Designing a minibinder against a DUF2383 domain-containing protein

The target was a DUF2383 domain-containing protein from Gammaproteobacteria, possibly just one domain of it. The site was a mostly helical stretch near its C-terminus, mixing hydrophobic and charged side chains.

Target sequence: MSVLRSDLQVALDDLHVALMASADDYRDAAEFVSDDTVKELFVQIAEKRQVLAQSAEKAIRASDDLPSAPDPDRQTGQHFLQRLEAAFSADQTVEIIEQRLTEESQLEQLVSAAEMSVMDKEYPSLRPDCLKSIKEAREELDRAKKRQ

The starting binder, 89 residues long: SDEDEEEEDEKWEKQMRRRLRKSKEKALRLIKEVDDAIDSGDDADDAVKDLREIFRKALRILRRIRHFFPQFRDVVNEIIDIMEDFLNQ

A model of the two together, with the target as the first chain:
Amino acid sequence: MSVLRSDLQVALDDLHVALMASADDYRDAAEFVSDDTVKELFVQIAEKRQVLAQSAEKAIRASDDLPSAPDPDRQTGQHFLQRLEAAFSADQTVEIIEQRLTEESQLEQLVSAAEMSVMDKEYPSLRPDCLKSIKEAREELDRAKKRQ
Amino acid sequence: SDEDEEEEDEKWEKQMRRRLRKSKEKALRLIKEVDDAIDSGDDADDAVKDLREIFRKALRILRRIRHFFPQFRDVVNEIIDIMEDFLNQ
């Protein structure tokens, strides 16, 4: 069973990995952004993503599966590129916010994908809670960008 | 499956290369902007100083990428060479 996964188990694990990666990417960005208000916003979003990841983890374990973690090498590469791209900007904070907005769009596409709907019957709140977090994060990121 | 993981590795690698090549293009554009300012006789000293700081920061990151990700050494070395050439002028 652990070698072969159901569509539900695959969807839940993909969601969990993506939510963990989102939280980790926000924590990384918070470490090197200089604006304290933006830093605090990133930490708050990371905490919300961690809570959603824990909900996905609980669902994974309830399905007799074990959660995967994001690939640490890919996460390391992501963080180095994130910092490299920001280094070119005179306004590093705006570039970092735009990187977050791009990643929110990618996360929304993952959560909204048709194959993810398999979880809605047993976990009817999980995808809506993720989409709500994404919407709220975009609104906060857009406001933060405009204040720059 | 092994084929799915290998496909994801190839996708990740292609995206990383694309982003590195965009960084190369940005470095070249910034060098051209500084060179144009110098050629016009404008006050280029601050622009040169600023670009040198950008490149020093970027080089530290690029050397770490080169160390941890041998598969990207070709594109990373191209960018390092561009930046070091500028810094050595």
């Amino acid at each position: 069973m652990s070698v072969l996964r159901s569509d539900l188990q695959v969807a839940l694990d993909d969601l969990h990995v993506a939510l963990m990666a989102s939280a980790d990417d926000y924590r990384d960005a918070a470490e090197f952004v200089s604006d304290d208000t933006v830093k605090e916003l990133f930490v708050q979003i990371a905490e919300k993503r961690q809570v959603l990841a824990q909900s996905a983890e609980k669902a994974i374990r309830a399905s007799d599966d074990l959660p995967s973690a994001p690939d640490p090498d890919r996460q390391t590469g992501q963080h180095f590129l994130q910092r490299l791209e920001a280094a070119f900007s005179a306004d590093q904070t705006v570039e970092i916010i735009e990187q977050r907005l791009t990643e929110e769009s990618q996360l929304e596409q993952l959560v909204s994908a048709a194959e993810m709907s398999v979880m809605d019957k047993e976990y009817p709140s999980l995808r809506p809670d993720c989409l709500k977090s994404i919407k709220e994060a975009r609104e906060e990121l857009d406001r933060a960008k405009k204040r720059q | 499956s092994d084929e799915d993981e290998e496909e994801e590795d190839e996708k990740w690698e292609k995206q990383m290369r694309r982003r590195l090549r965009k960084s190369k293009e940005k470095a070249l554009r910034l060098i051209k902007e500084v060179d144009d300012a110098i050629d016009s006789g404008d006050d280029a000293d601050d622009a040169v100083k600023d670009l040198r700081e950008i490149f020093r920061k970027a080089l530290r990151i690029l050397r770490r990428i080169r160390h941890f990700f041998p598969q990207f050494r070709d594109v990373v070395n191209e960018i390092i060479d561009i930046m070091e050439d500028f810094l050595n002028q």

All structures and binding outcomes here were computed, and none was measured. Each round was compared with the baseline, the best design so far.

We began with F55Y, in the binder's second helix, where F55 only grazed the target's F88. The swap was predicted to weaken binding, so the baseline stayed. Tyrosine grazed F88 too, leaving the contacts with no explanation to offer.

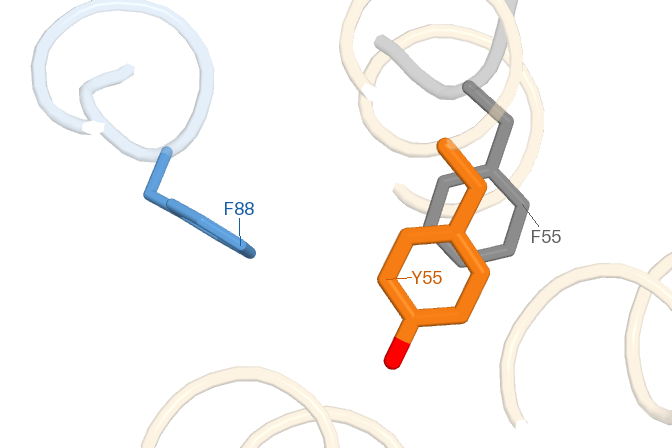
F55Y near the target's F88, with the old side chain gray, the new one orange and target residues blue. Only one of the repeated predictions is pictured each time, with dashes for its possible hydrogen bonds; the description keeps to bonds found in a majority of the models.

Round two paired L62K with F69W. The second-helix leucine had rested against the target's L84, and the loop phenylalanine against D73, T76, G77 and F80. In the prediction, the pair badly underperformed the baseline and was dropped. The binder could not be placed reliably. A buried charge or an oversized ring could each have been responsible.

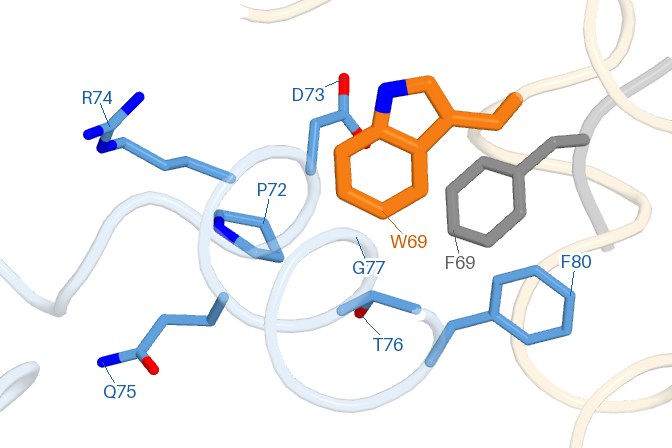
F69W with target residues P72 through G77 and F80.

Next came L20E, at a first-helix leucine that lay against the target's L81. With it in place, the binder was predicted to fall far below the baseline. No dependable binding arrangement emerged, probably because a carboxylate is costly to bury against a hydrophobic surface.

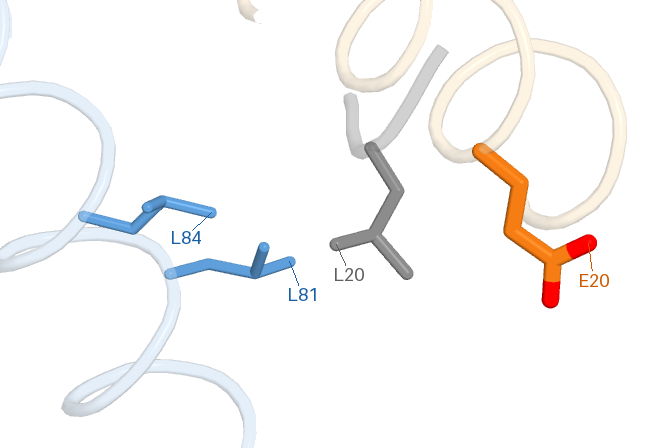
L20E overlaid on the earlier design's pose, beside the target's L81 and L84.

Round four combined S23Q in the first helix with K49R and I54R in the second. S23 and I54 both touched the target's F88, while K49 had no lasting contact. The modelled complex seemed more tightly bound, and this became the baseline.

Q23 reached across the target's L84, E85 and F88, R54 hydrogen-bonded to the F88 backbone, and R49 remained uninvolved. The binder's F55 and A58 now met F88, while A27 and L30 let go. The longer side chains at 23 and 54 may have helped, but no swap was tested alone.

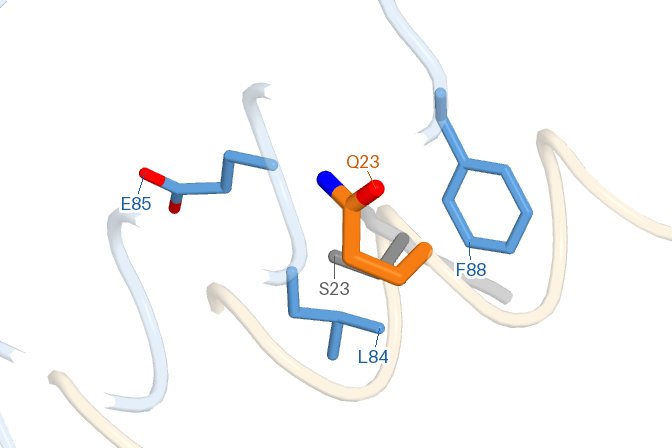
S23Q with the target's L84, E85 and F88.

Round five tried L20A, again at the leucine facing the target's L81. There was reason to expect weaker binding, and we kept leucine. Alanine lost the contact, although the binder's F69 picked up the target's F80. Together with the glutamate result, this suggested that position 20 needed both hydrophobicity and reach.

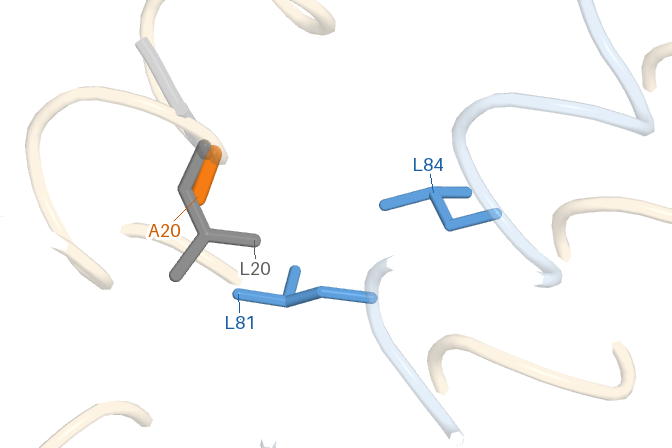
L20A beside the target's L81 and L84.

Then came R19T. This first-helix arginine hydrogen-bonded to the target's Q78, leaned on L81 and formed a salt bridge with E85. The swap weakened predicted binding and was set aside. Threonine kept only the L81 contact, presumably being too short for either polar partner and lacking the charge to pair with E85.

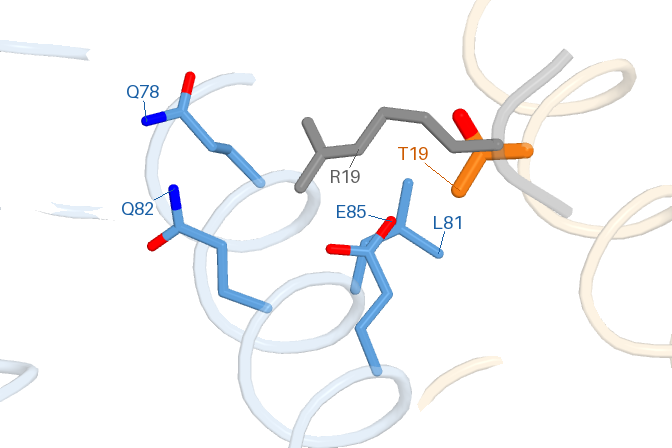
R19T with the target's Q78, L81, Q82 and E85.

Round seven put E8M alongside L20E in the first helix. E8 had brushed the target's R74, and L20 sat against L81. This set ranked far below the baseline in the calculation, with no trustworthy placement. L20E had done that alone earlier, so we learned little about methionine.

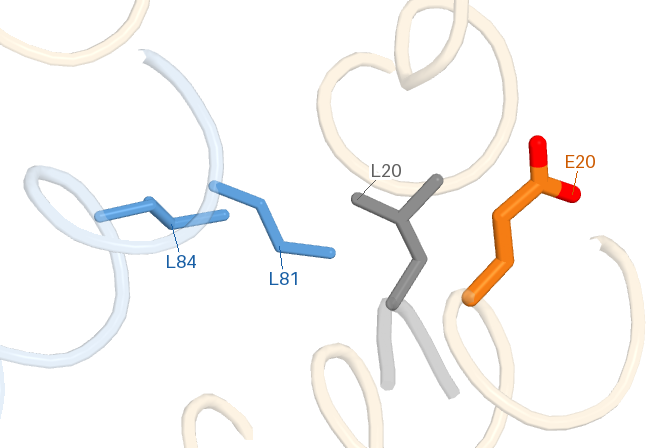
L20E superimposed on the earlier design's pose, near the target's L81 and L84.

Round eight tried M83V in the third helix, where methionine touched the target's F88. With valine in place, the binder was predicted to outperform the baseline, and replaced it. Valine kept that contact, the binder's A27 and L30 returned to F88, and R54 added a hydrogen bond to the backbone of the target's A87. The smaller side chain perhaps let its neighbors close around the ring.

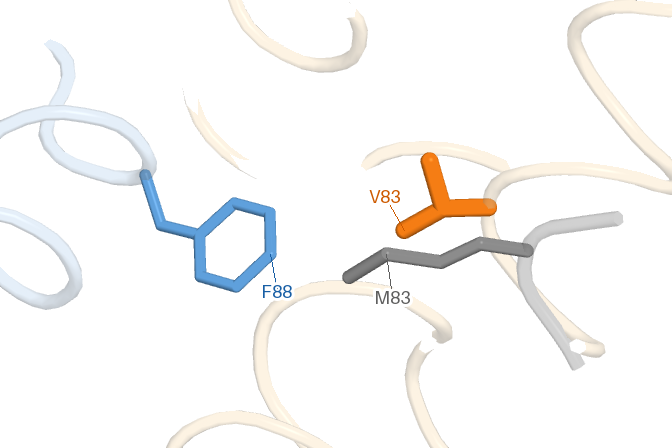
M83V beside the target's F88.

Round nine combined R19P, R54E and F68I. On the target, R19 engaged Q78, L81 and E85, R54 bonded to the backbone from A87 to S89, and F68, in the second helix, lay against F80. The modelled complex seemed far more loosely bound, and the baseline stood. The binder's position became uncertain. Proline could have disrupted the first helix, and glutamate cannot donate arginine's hydrogen bonds, but the effects were inseparable.

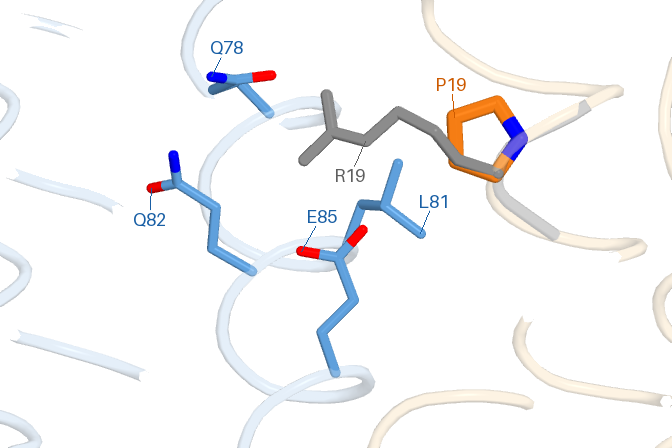
R19P overlaid on the earlier design's pose, with the target's Q78, L81, Q82 and E85.

Next were K26W, A27K and L30A, at three first-helix residues that all touched the target's F88. We could expect much weaker binding, and none was kept. No credible arrangement was found. Enlarging two side chains and shrinking another may have spoiled the pocket around the ring.

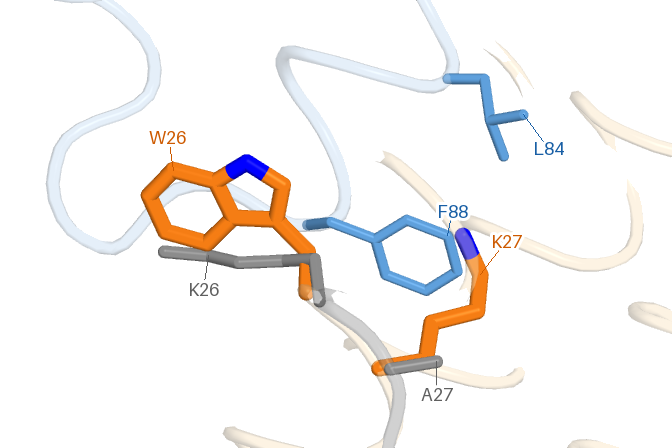
K26W and A27K laid over the earlier design's pose, near the target's L84 and F88.

Round eleven paired A58G with F68R in the second helix, where A58 touched the target's F88 and F68 touched F80. The swaps were predicted to strengthen binding and gave us a new baseline. G58 only skimmed the target's L84, A87 and F88, R68 formed a salt bridge with D73, and R19 lost its bond to Q78. The new charge pair was a plausible contributor, though the room left by glycine might also have mattered.

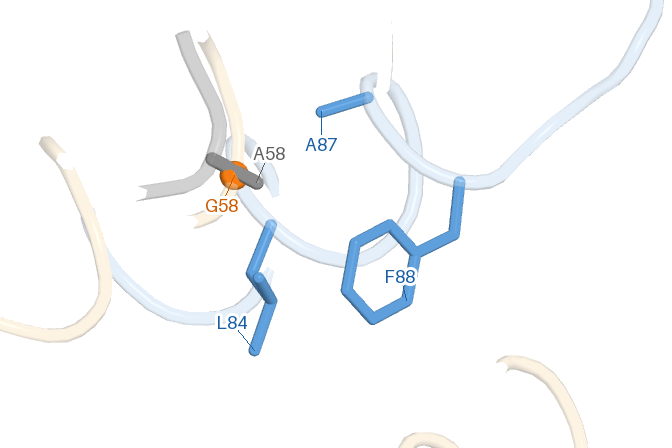
A58G with the target's L84, A87 and F88.

Round twelve tried E5W and R68H. E5, in the first helix, grazed the target's R74, and R68 paired with D73. The set roughly matched the baseline in the prediction and was not adopted. W5 brushed the target's D71, and H68 traded the salt bridge for contact with F80. The binder's E8 gained a backbone hydrogen bond with R74, and R19 regained Q78. These gains may have offset the lost bridge.

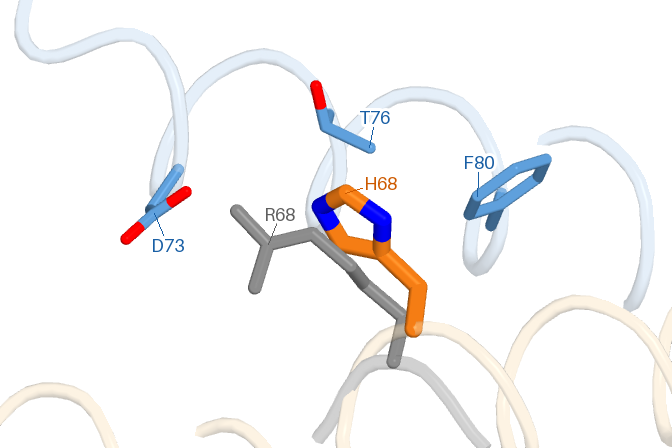
R68H with the target's D73, T76 and F80.

Then came L30I, R54P and R68K. L30 rested on the target's F88, R54 bonded to the backbone of F88 and S89, and R68 paired with D73. With these swaps, the binder was computed to be about level with the baseline, which stayed.

I30 and P54 made only glancing contacts, while K68 kept the salt bridge and touched the target's T76 and F80. Elsewhere, the binder's R19 bonded to Q78, K26 bonded to the F88 backbone, and I61 reached the target's F32. R54's hydrogen bonds therefore appeared replaceable.

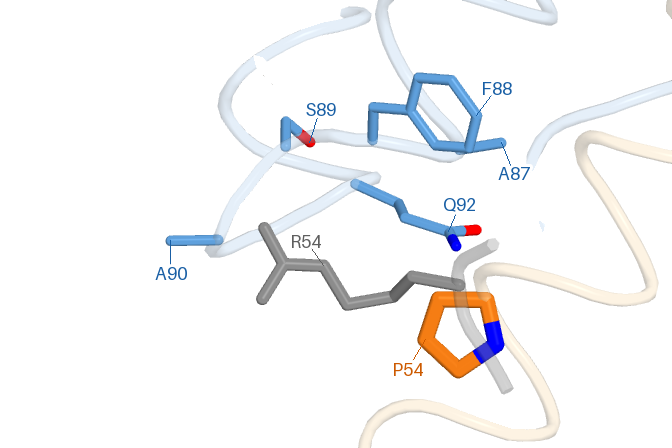
R54P with target residues A87 through A90 and Q92.

Round fourteen paired K57R with I61V in the second helix. K57 touched the target's A87 and hydrogen-bonded to Q92, while I61 covered F80, R83 and L84. The modelled complex seemed about as tightly bound, so we kept the baseline. R57 only brushed its partners, V61 lost F80, and the binder's F69 lost D73. Why these losses cost so little was unclear.

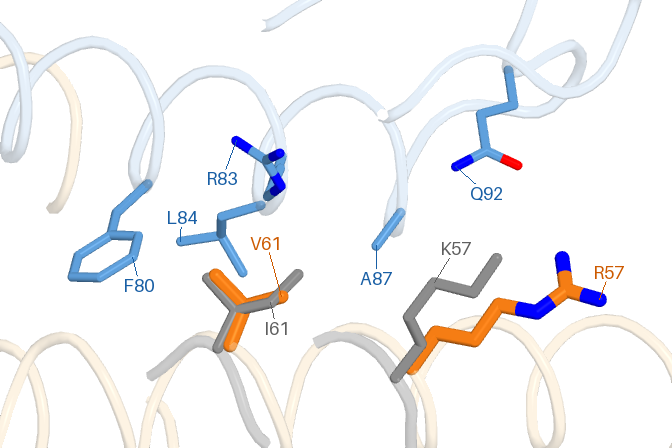
I61V and K57R with the target's F80, R83, L84, A87 and Q92.

Round fifteen tried D42E, at a loop residue with no lasting target contact. Binding was expected to be essentially unchanged, and we kept aspartate. Glutamate also stayed clear of the target, so a neutral result made sense for a swap that preserved the charge.

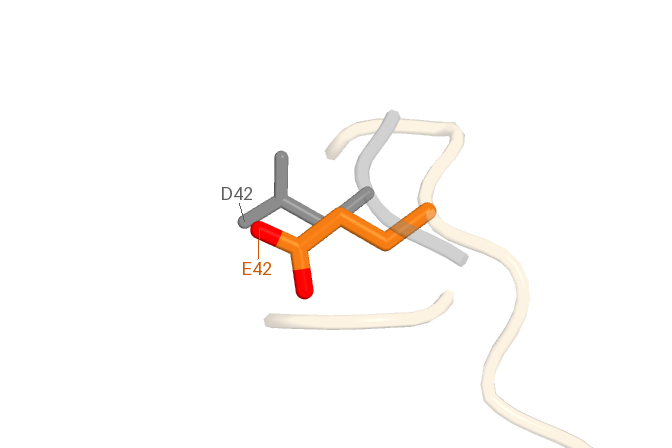
D42E, with no target residue near enough to draw.

Round sixteen combined Q23M and L62P. Q23 spanned the target's L84, E85 and F88, and L62 sat against L84. The swaps were predicted to weaken binding and were dropped. M23 kept all three partners, but P62 scarcely reached L84. The binder's R54 lost its bond to the F88 backbone and touched A90, while R19 regained Q78. Proline within the second helix was the likelier cause, though it was not tested alone.

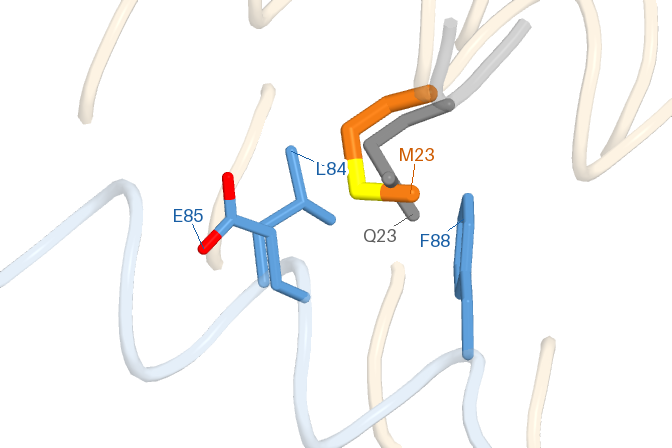
Q23M with the target's L84, E85 and F88.

The best design was thus the one from round eleven, carrying S23Q, K49R, I54R, A58G, F68R and M83V. It was predicted to bind far better than the start, with a confidently modelled interface.

Its sequence: SDEDEEEEDEKWEKQMRRRLRKQKEKALRLIKEVDDAIDSGDDADDAVRDLRERFRKGLRILRRIRHRFPQFRDVVNEIIDIVEDFLNQ

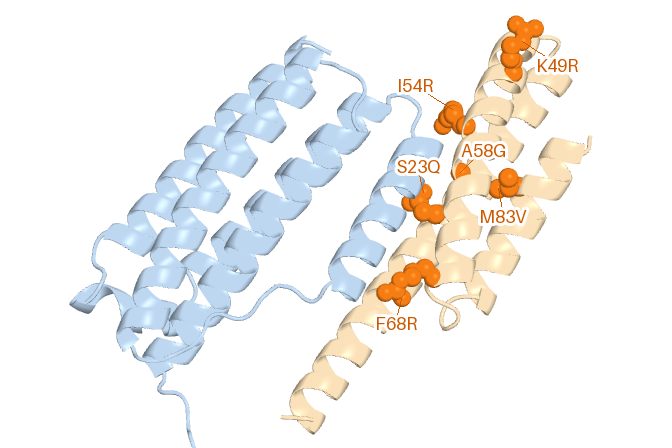
The whole final complex, with the target pale blue, the binder pale orange and the side chains that differ from the start as orange spheres.

So what did this target want? The predictions favored hydrophobic cover along its helix: binder M16 and L20 against L81, L62 against L84, and I61 and I65 against F80. The target's F88 sat among binder residues 23, 26, 27, 30, 55 and 79, and compact valine was preferred to methionine at nearby binder position 83.

Around that core, the favored design paired opposite charges, with binder R19 facing E85, R68 facing D73, and E8 and D9 facing R74. Positions 54 and 68 accepted quite different side chains, at least alongside other swaps. The predictions argued most directly against shrinking or charging L20, replacing R19 with a short neutral residue, and adding a hydroxyl to F55. More tentatively, they argued against lysine at 62, proline at 19 or 62, and rebuilding the first helix's side of the F88 pocket all at once.